# Mutating a nanobody against a Chitinophaga receiver domain

The starting design is a 116-residue nanobody that sits against a mostly helical face of its target, a response regulator receiver domain-containing protein from Chitinophaga.

Target: MPYRCAIVDDEPLAVELLSNYLGSIDRVELIMTTDKLQGVEQLISENKVDLILLDVNLKGVKRDSINLLLRKKNCHFIIVTAYPLSYIKDITIGPDHGYLAKPVSFTRFQQEVKKILGIQV

Starting design: EVQLVESGGGLVQPGRSLTLSCAASGFTVEGKLMGWYRQAPGKQRELVAAIFGDRTMYADSVKGRFTISRDNAKNSIYLQMNSLRPEDTALYYCAAGIRRLSPFYWGQGTQVTVSS

Structure prediction before any mutation:
Amino acid sequence: MPYRCAIVDDEPLAVELLSNYLGSIDRVELIMTTDKLQGVEQLISENKVDLILLDVNLKGVKRDSINLLLRKKNCHFIIVTAYPLSYIKDITIGPDHGYLAKPVSFTRFQQEVKKILGIQV
Amino acid sequence: EVQLVESGGGLVQPGRSLTLSCAASGFTVEGKLMGWYRQAPGKQRELVAAIFGDRTMYADSVKGRFTISRDNAKNSIYLQMNSLRPEDTALYYCAAGIRRLSPFYWGQGTQVTVSS
């Protein structure tokens, strides 16, 4: 039963990098990549996603929309951003959210995904 | 068979330059996600630079000093490393993302040592 993962990011290089990183983790499959919140909002409402890798710096997306998404409790979130946490104070990050600074390292990616999903290393 | 062969590492003094090369075989580098990673003893493997199409990405620690490039005719990627520092000392790996949603292919690495 693989965990179903989606990537929300509008930078093609970042999507390719994260997609390849996910391919190296057993028990995780990638079901969607998108540059829009609407696609993942539907997956969440239908309980069809377990983990969302979310860039908070999406073109044309309001921080309020990101905050509303992060309040959902029926899936996990890892925030993937080029900014330090101190720069994104208007994003409400809870203790159950993961965080990865861009550019994302392979080892940190594996550790953060496994931690958030509760997979033994 | 996919292979990535790194070369160009060595011992250099701080402030000097090196060029790393990665020759690919078994696939064409054009249009693929390619990158350089490094691992120092006792540390995690980290991304140094990546290239995909006309897009590049660099670790903050190397921006302005390192340049990734691709030569499609030679089926190779390069890492130009300028103003080298002792903290750049590491085993440098070439990586290829040939198929989306599949594990990277990795080279065996080339050692770079920056020391007085």

Numbering is sequential along each chain, not by an antibody scheme. The binder's Leu33 in CDR1 and Phe52, Arg55 and Met57 in CDR2 gather around target Leu13. In CDR3, Arg100 pairs with target Glu16, while Leu101 and Phe104 rest on neighbouring surface. From the framework, Tyr37 hydrogen-bonds to target Tyr21 and Gln44 meets target Thr107.

All structures and outcomes here are computed, not measured. Each variant is compared with the current lead, initially the starting design.

## Gly97 to Asn

Problem: Gly97 in CDR3 grazes target Asn20. Would you expect Asn here to help the binder engage?

Solution: No, it is predicted to hinder engagement severely, and no reliable pose emerges. There may be too little room for a side chain.

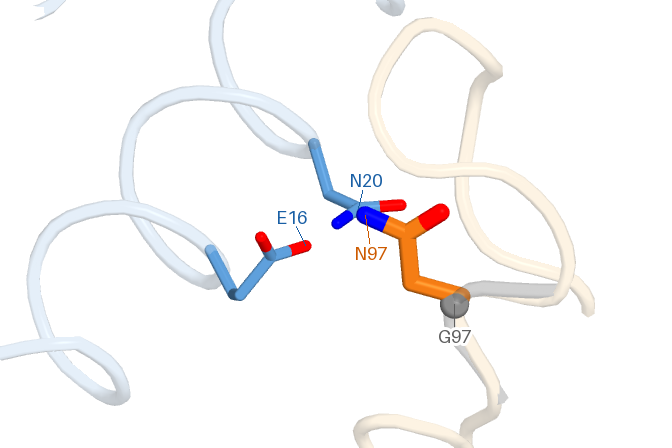
Gly97 (gray) to Asn (orange), overlaid on the lead's pose, with target Glu16 and Asn20 (blue). Only one of the repeated predictions is pictured each time, with dashes for its possible hydrogen bonds; the text follows the consensus of the predictions, so the two can differ.

## Ser102 to Asn

Problem: Ser102 in CDR3 lightly touches target Asn20 and Gly23. Does Asn make this a weaker binder?

Solution: Yes, predicted binding is weaker. The placement becomes uncertain, perhaps because the larger amide fits poorly against the helix.

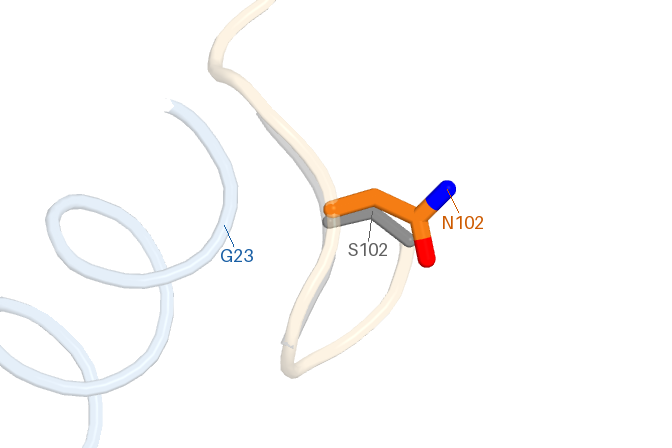
Ser102 to Asn, with target Gly23.

## Phe52 to Arg

Problem: Phe52 lies against target Pro12, Leu13 and Glu16. Should you expect Arg to boost binding?

Solution: No, expect a steep decline, with no dependable pose. Although the glutamate offers an opposite charge, the proline and leucine probably favor a ring.

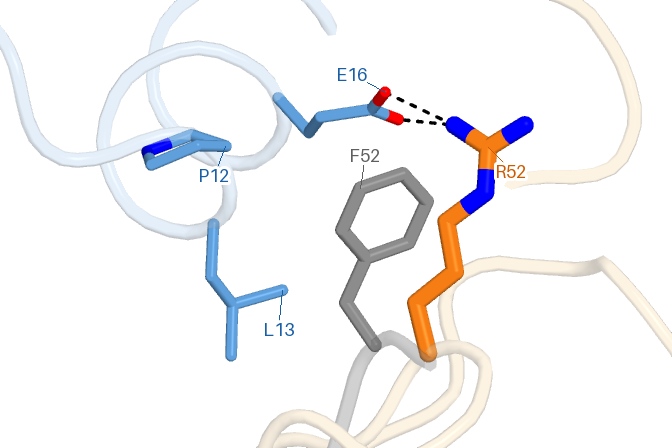
Phe52 to Arg, with target Pro12, Leu13 and Glu16.

## Arg100 to Asn

Problem: Arg100 forms a salt bridge with target Glu16, contacts Ser19 and hydrogen-bonds to Thr33. Is Asn an improvement?

Solution: No, it is a large predicted regression, leaving the pose unresolved. A short, neutral amide presumably cannot replace arginine's reach and charge.

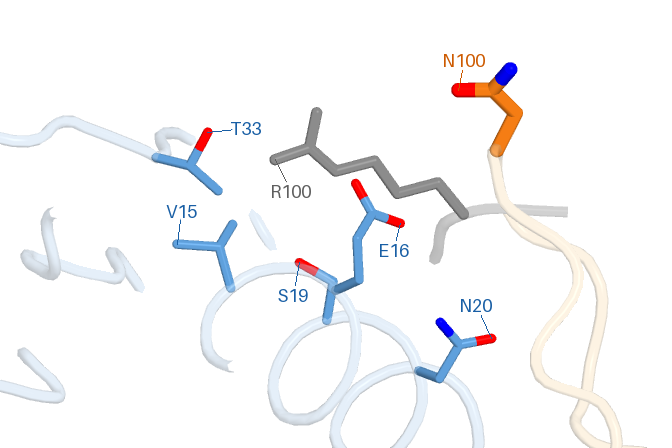
Arg100 to Asn, overlaid on the lead's pose, with target Glu16, Ser19 and Thr33.

## Met57 to Leu

Problem: Met57 rests on the target's Leu13 and Pro103. What happens when the binder carries Leu instead?

Solution: Predicted binding stays about level, so Met remains. Leucine reaches the same two residues, suggesting that either nonpolar side chain serves.

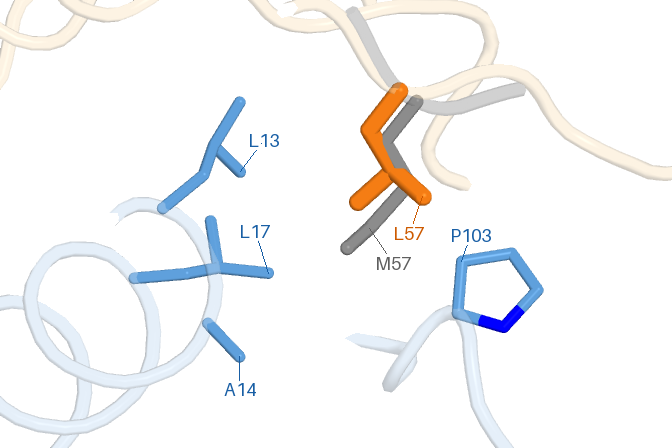
Met57 to Leu, with target Leu13, Ala14, Leu17 and Pro103.

## Pro103 to Ala

Problem: The binder's own Pro103, in CDR3, brushes target Gly23. Would you expect Ala to help?

Solution: No, modelled engagement suffers greatly, and no clear pose is found. With so little contact at stake, proline may matter by restricting the loop's shape.

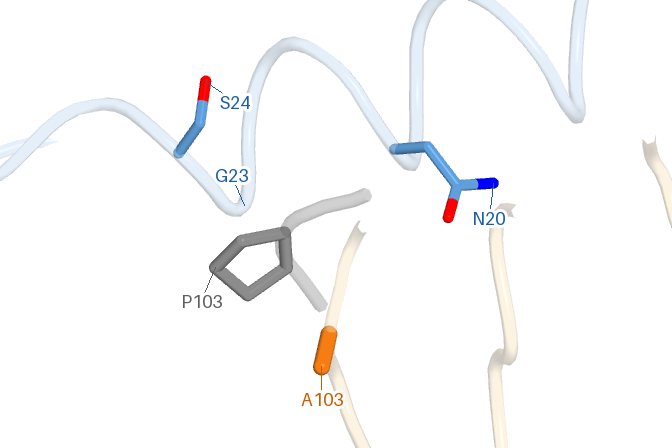
Binder Pro103 to Ala, overlaid on the lead's pose, with target Asn20, Gly23 and Ser24.

## Phe104 to Ser

Problem: Phe104 sits against target Leu17, Asn20 and Tyr21. Can you tell whether Ser weakens binding?

Solution: Yes, computed binding is much weaker, with no trustworthy placement. Small, polar serine likely leaves this largely nonpolar patch uncovered.

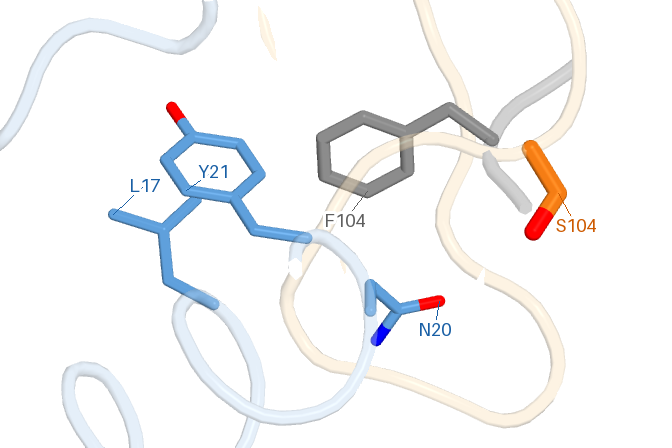
Phe104 to Ser, overlaid on the lead's pose, with target Leu17, Asn20 and Tyr21.

## Arg100 to Ser

Problem: Arg100 spans target Glu16, Ser19 and Thr33. Should you expect a boost from Ser?

Solution: No, expect a decline, again with an uncertain pose. The missing charge is a plausible cause, though the contacts do not explain why Ser costs less than Asn.

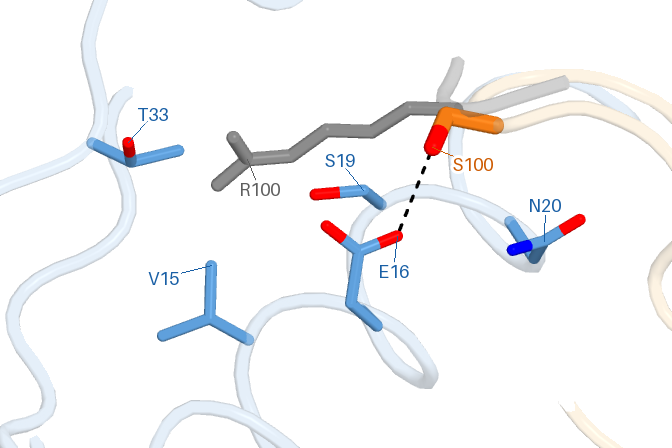
Arg100 to Ser, with target Glu16, Ser19 and Thr33.

## Gly97 to Ser

Problem: Gly97 only just reaches target Asn20. Does the Ser variant improve binding?

Solution: No, it is a predicted regression without a settled pose. The loss is milder than with Asn, as would fit a cramped site.

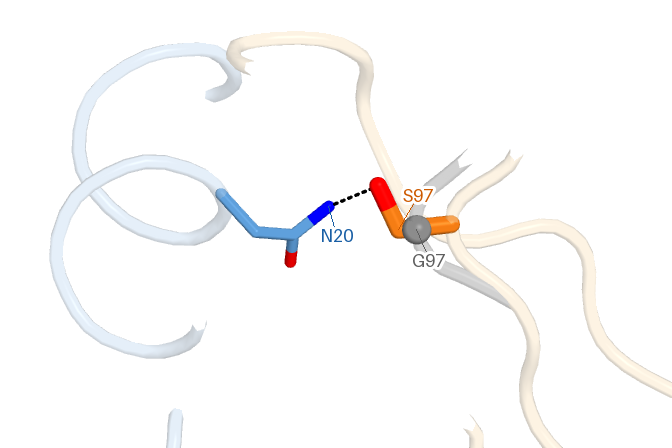
Gly97 to Ser, with target Asn20.

## Gly97 to Thr

Problem: What happens when Gly97, at the edge of target Asn20, becomes Thr?

Solution: Predicted binding deteriorates sharply, and the binder cannot be placed reliably. Branched threonine may crowd the site or restrict a backbone that needs glycine's freedom.

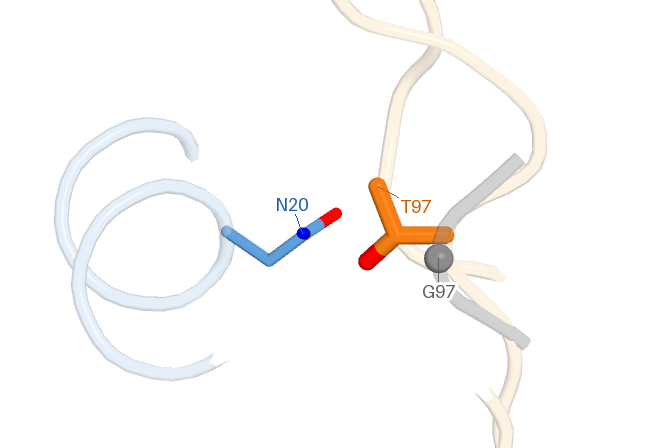
Gly97 to Thr, overlaid on the lead's pose, with target Asn20.

## Phe52 to Tyr

Problem: Phe52 covers target Pro12, Leu13 and Glu16. Would you expect Tyr to help engagement?

Solution: Yes, it is predicted to help, and this variant becomes the current lead. Tyrosine keeps all three contacts and adds a hydrogen bond to target Glu16. The gain probably comes from engaging the carboxylate without giving up the ring.

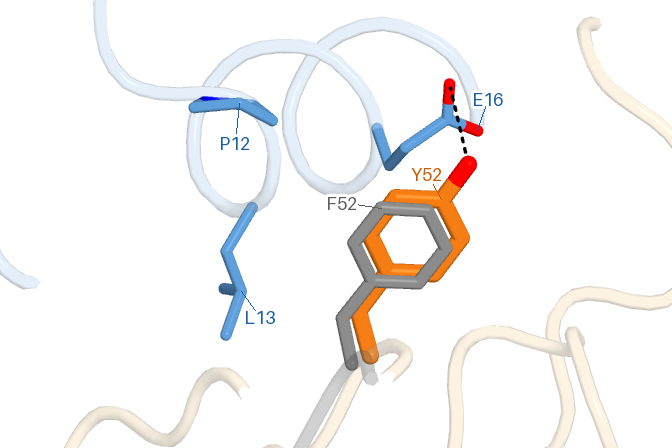
Phe52 to Tyr, with target Pro12, Leu13 and Glu16.

## Phe104 to Leu

Problem: Phe104 contacts target Leu17, Asn20 and Tyr21. Does Leu make the binder weaker?

Solution: Not weaker; it is predicted to be stronger, and Leu104 joins Tyr52 in the current lead. Leucine keeps target Asn20 and Tyr21 but loses Leu17, so the contacts alone do not explain the gain. A smaller hydrophobic side chain may simply fit more comfortably.

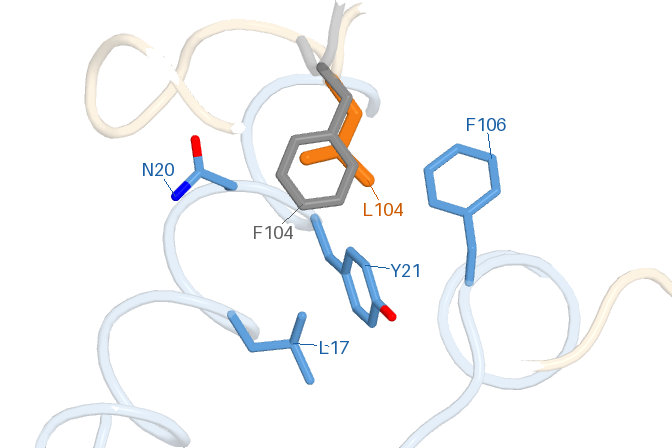
Phe104 to Leu, with target Leu17, Asn20, Tyr21 and Phe106.

## Leu101 to Gly

Problem: In the current lead, Leu101 nestles against target Leu22 and Leu30. Should you expect Gly to boost binding?

Solution: Yes, a large boost is predicted, and the mutation is carried forward. Glycine only skims target Ser19, Asn20, Gly23 and Leu30, but the backbones of binder Arg99 and Ser102 now hydrogen-bond to target Asn20.

Binder Arg100 gains packing against target Leu30 and loses it against Glu16, while keeping the salt bridge. Binder Leu33 loses contact with target Asn20. Glycine likely lets CDR3 settle into a shape whose backbone bonds outweigh the lost packing.

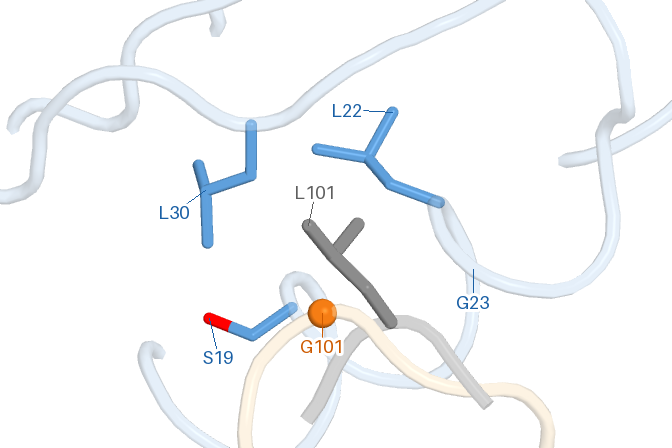
Leu101 to Gly, with target Ser19, Leu22, Gly23 and Leu30.

## Tyr52 to Arg

Problem: Tyr52 lies on target Pro12, Leu13 and Glu16, hydrogen-bonding to the last. Is Arg an improvement?

Solution: No, it is a large predicted regression. Arg52 forms a salt bridge with target Glu16 but leaves Pro12 and Leu13. Binder Arg100 loses its own bridge, and binder Leu33 and Arg55 come off target Leu13.

Binder Gln44 gains a hydrogen bond to target Gln111, and binder Met57 reaches target Ala14, apparently without compensating. The new arginine seems to compete for the glutamate while disrupting the hydrophobic cluster.

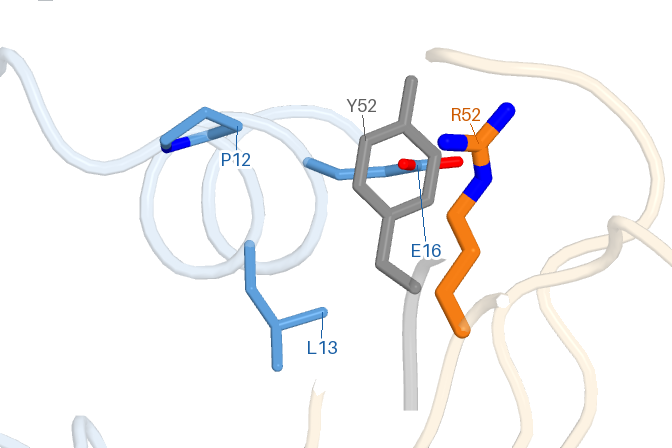
Tyr52 to Arg, with target Pro12, Leu13 and Glu16.

## Gly53 to Lys

Problem: Gly53 in CDR2 has no lasting contact with the target. What happens with Lys here?

Solution: Modelled binding stays about level, and Gly is kept. Lysine finds no consistent partner either, so it probably faces solvent.

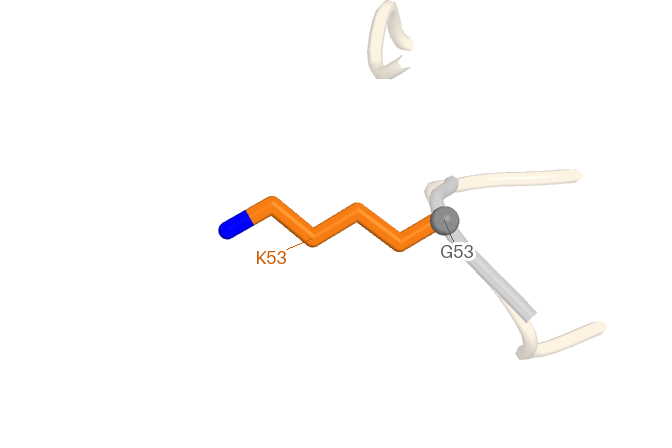
Close-up of binder Gly53 to Lys.

## Pro103 to Leu

Problem: Binder Pro103 now rests on target Gly23 and Ser24. Would you expect Leu to help?

Solution: No, it is predicted to hinder engagement. Leucine merely grazes target Asn20, Gly23 and Ser24, although binder Leu33 regains contact with that asparagine. Proline's compact ring likely provides both loop shape and a close fit.

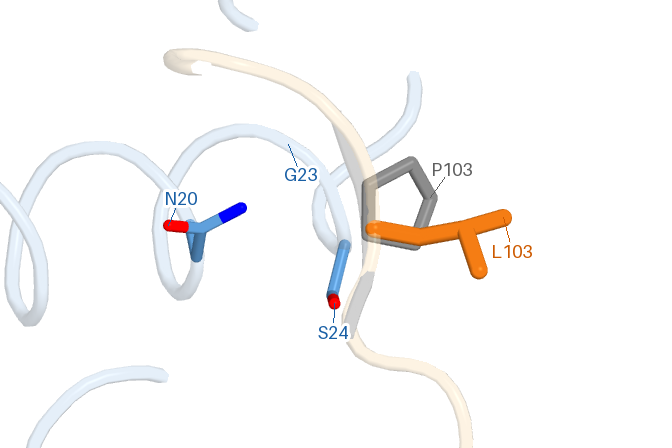
Binder Pro103 to Leu, with target Asn20, Gly23 and Ser24.

## Leu33 to Ala

Problem: Leu33 presses against target Leu13, Glu16 and Leu17. Does Ala make this a weaker binder?

Solution: Yes, predicted binding is far weaker, and no convincing pose remains. Alanine is probably too short to fill the space beside the two target leucines.

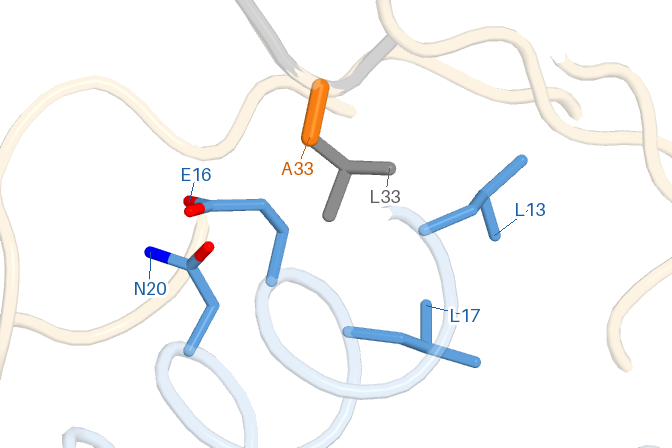
Leu33 to Ala, overlaid on the lead's pose, with target Leu13, Glu16, Leu17 and Asn20.

## The final design and what the target wants

The best design carries Phe52 to Tyr, Leu101 to Gly and Phe104 to Leu. It is predicted to bind far better than the start, with a confidently modelled interface.

Final design: EVQLVESGGGLVQPGRSLTLSCAASGFTVEGKLMGWYRQAPGKQRELVAAIYGDRTMYADSVKGRFTISRDNAKNSIYLQMNSLRPEDTALYYCAAGIRRGSPLYWGQGTQVTVSS

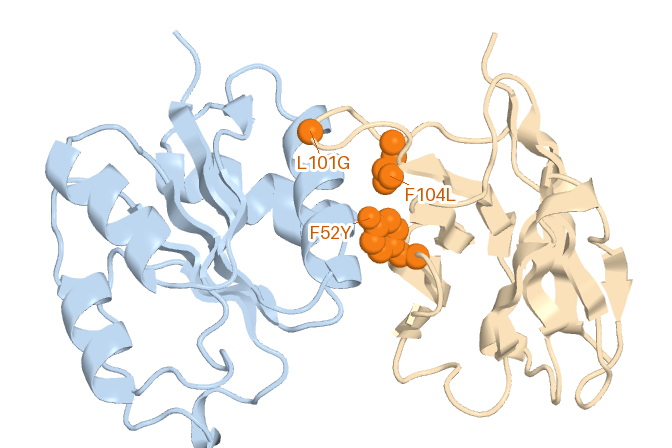
The final complex, with the target pale blue, the binder pale orange and the mutated side chains as orange spheres.

The predictions favor hydrophobic cover around target Pro12, Leu13 and Leu17, supplied by binder Leu33, a ring at 52, and Met or Leu at 57. Target Glu16 appears best served by a hydrogen bond from binder Tyr52 and a salt bridge from binder Arg100.

In CDR3, they favor Gly97, Gly101, Ser102 and Pro103, in a loop that offers its backbone to target Asn20. Binder position 104 prefers a nonpolar side chain, Leu over Phe, which in the final design meets target Asn20, Tyr21 and Phe106.

On the binder, the predictions argue against Arg at 52, added bulk at 97 or 102, short neutral residues at 100, replacing Pro103, and cutting back to Ala at 33 or Ser at 104.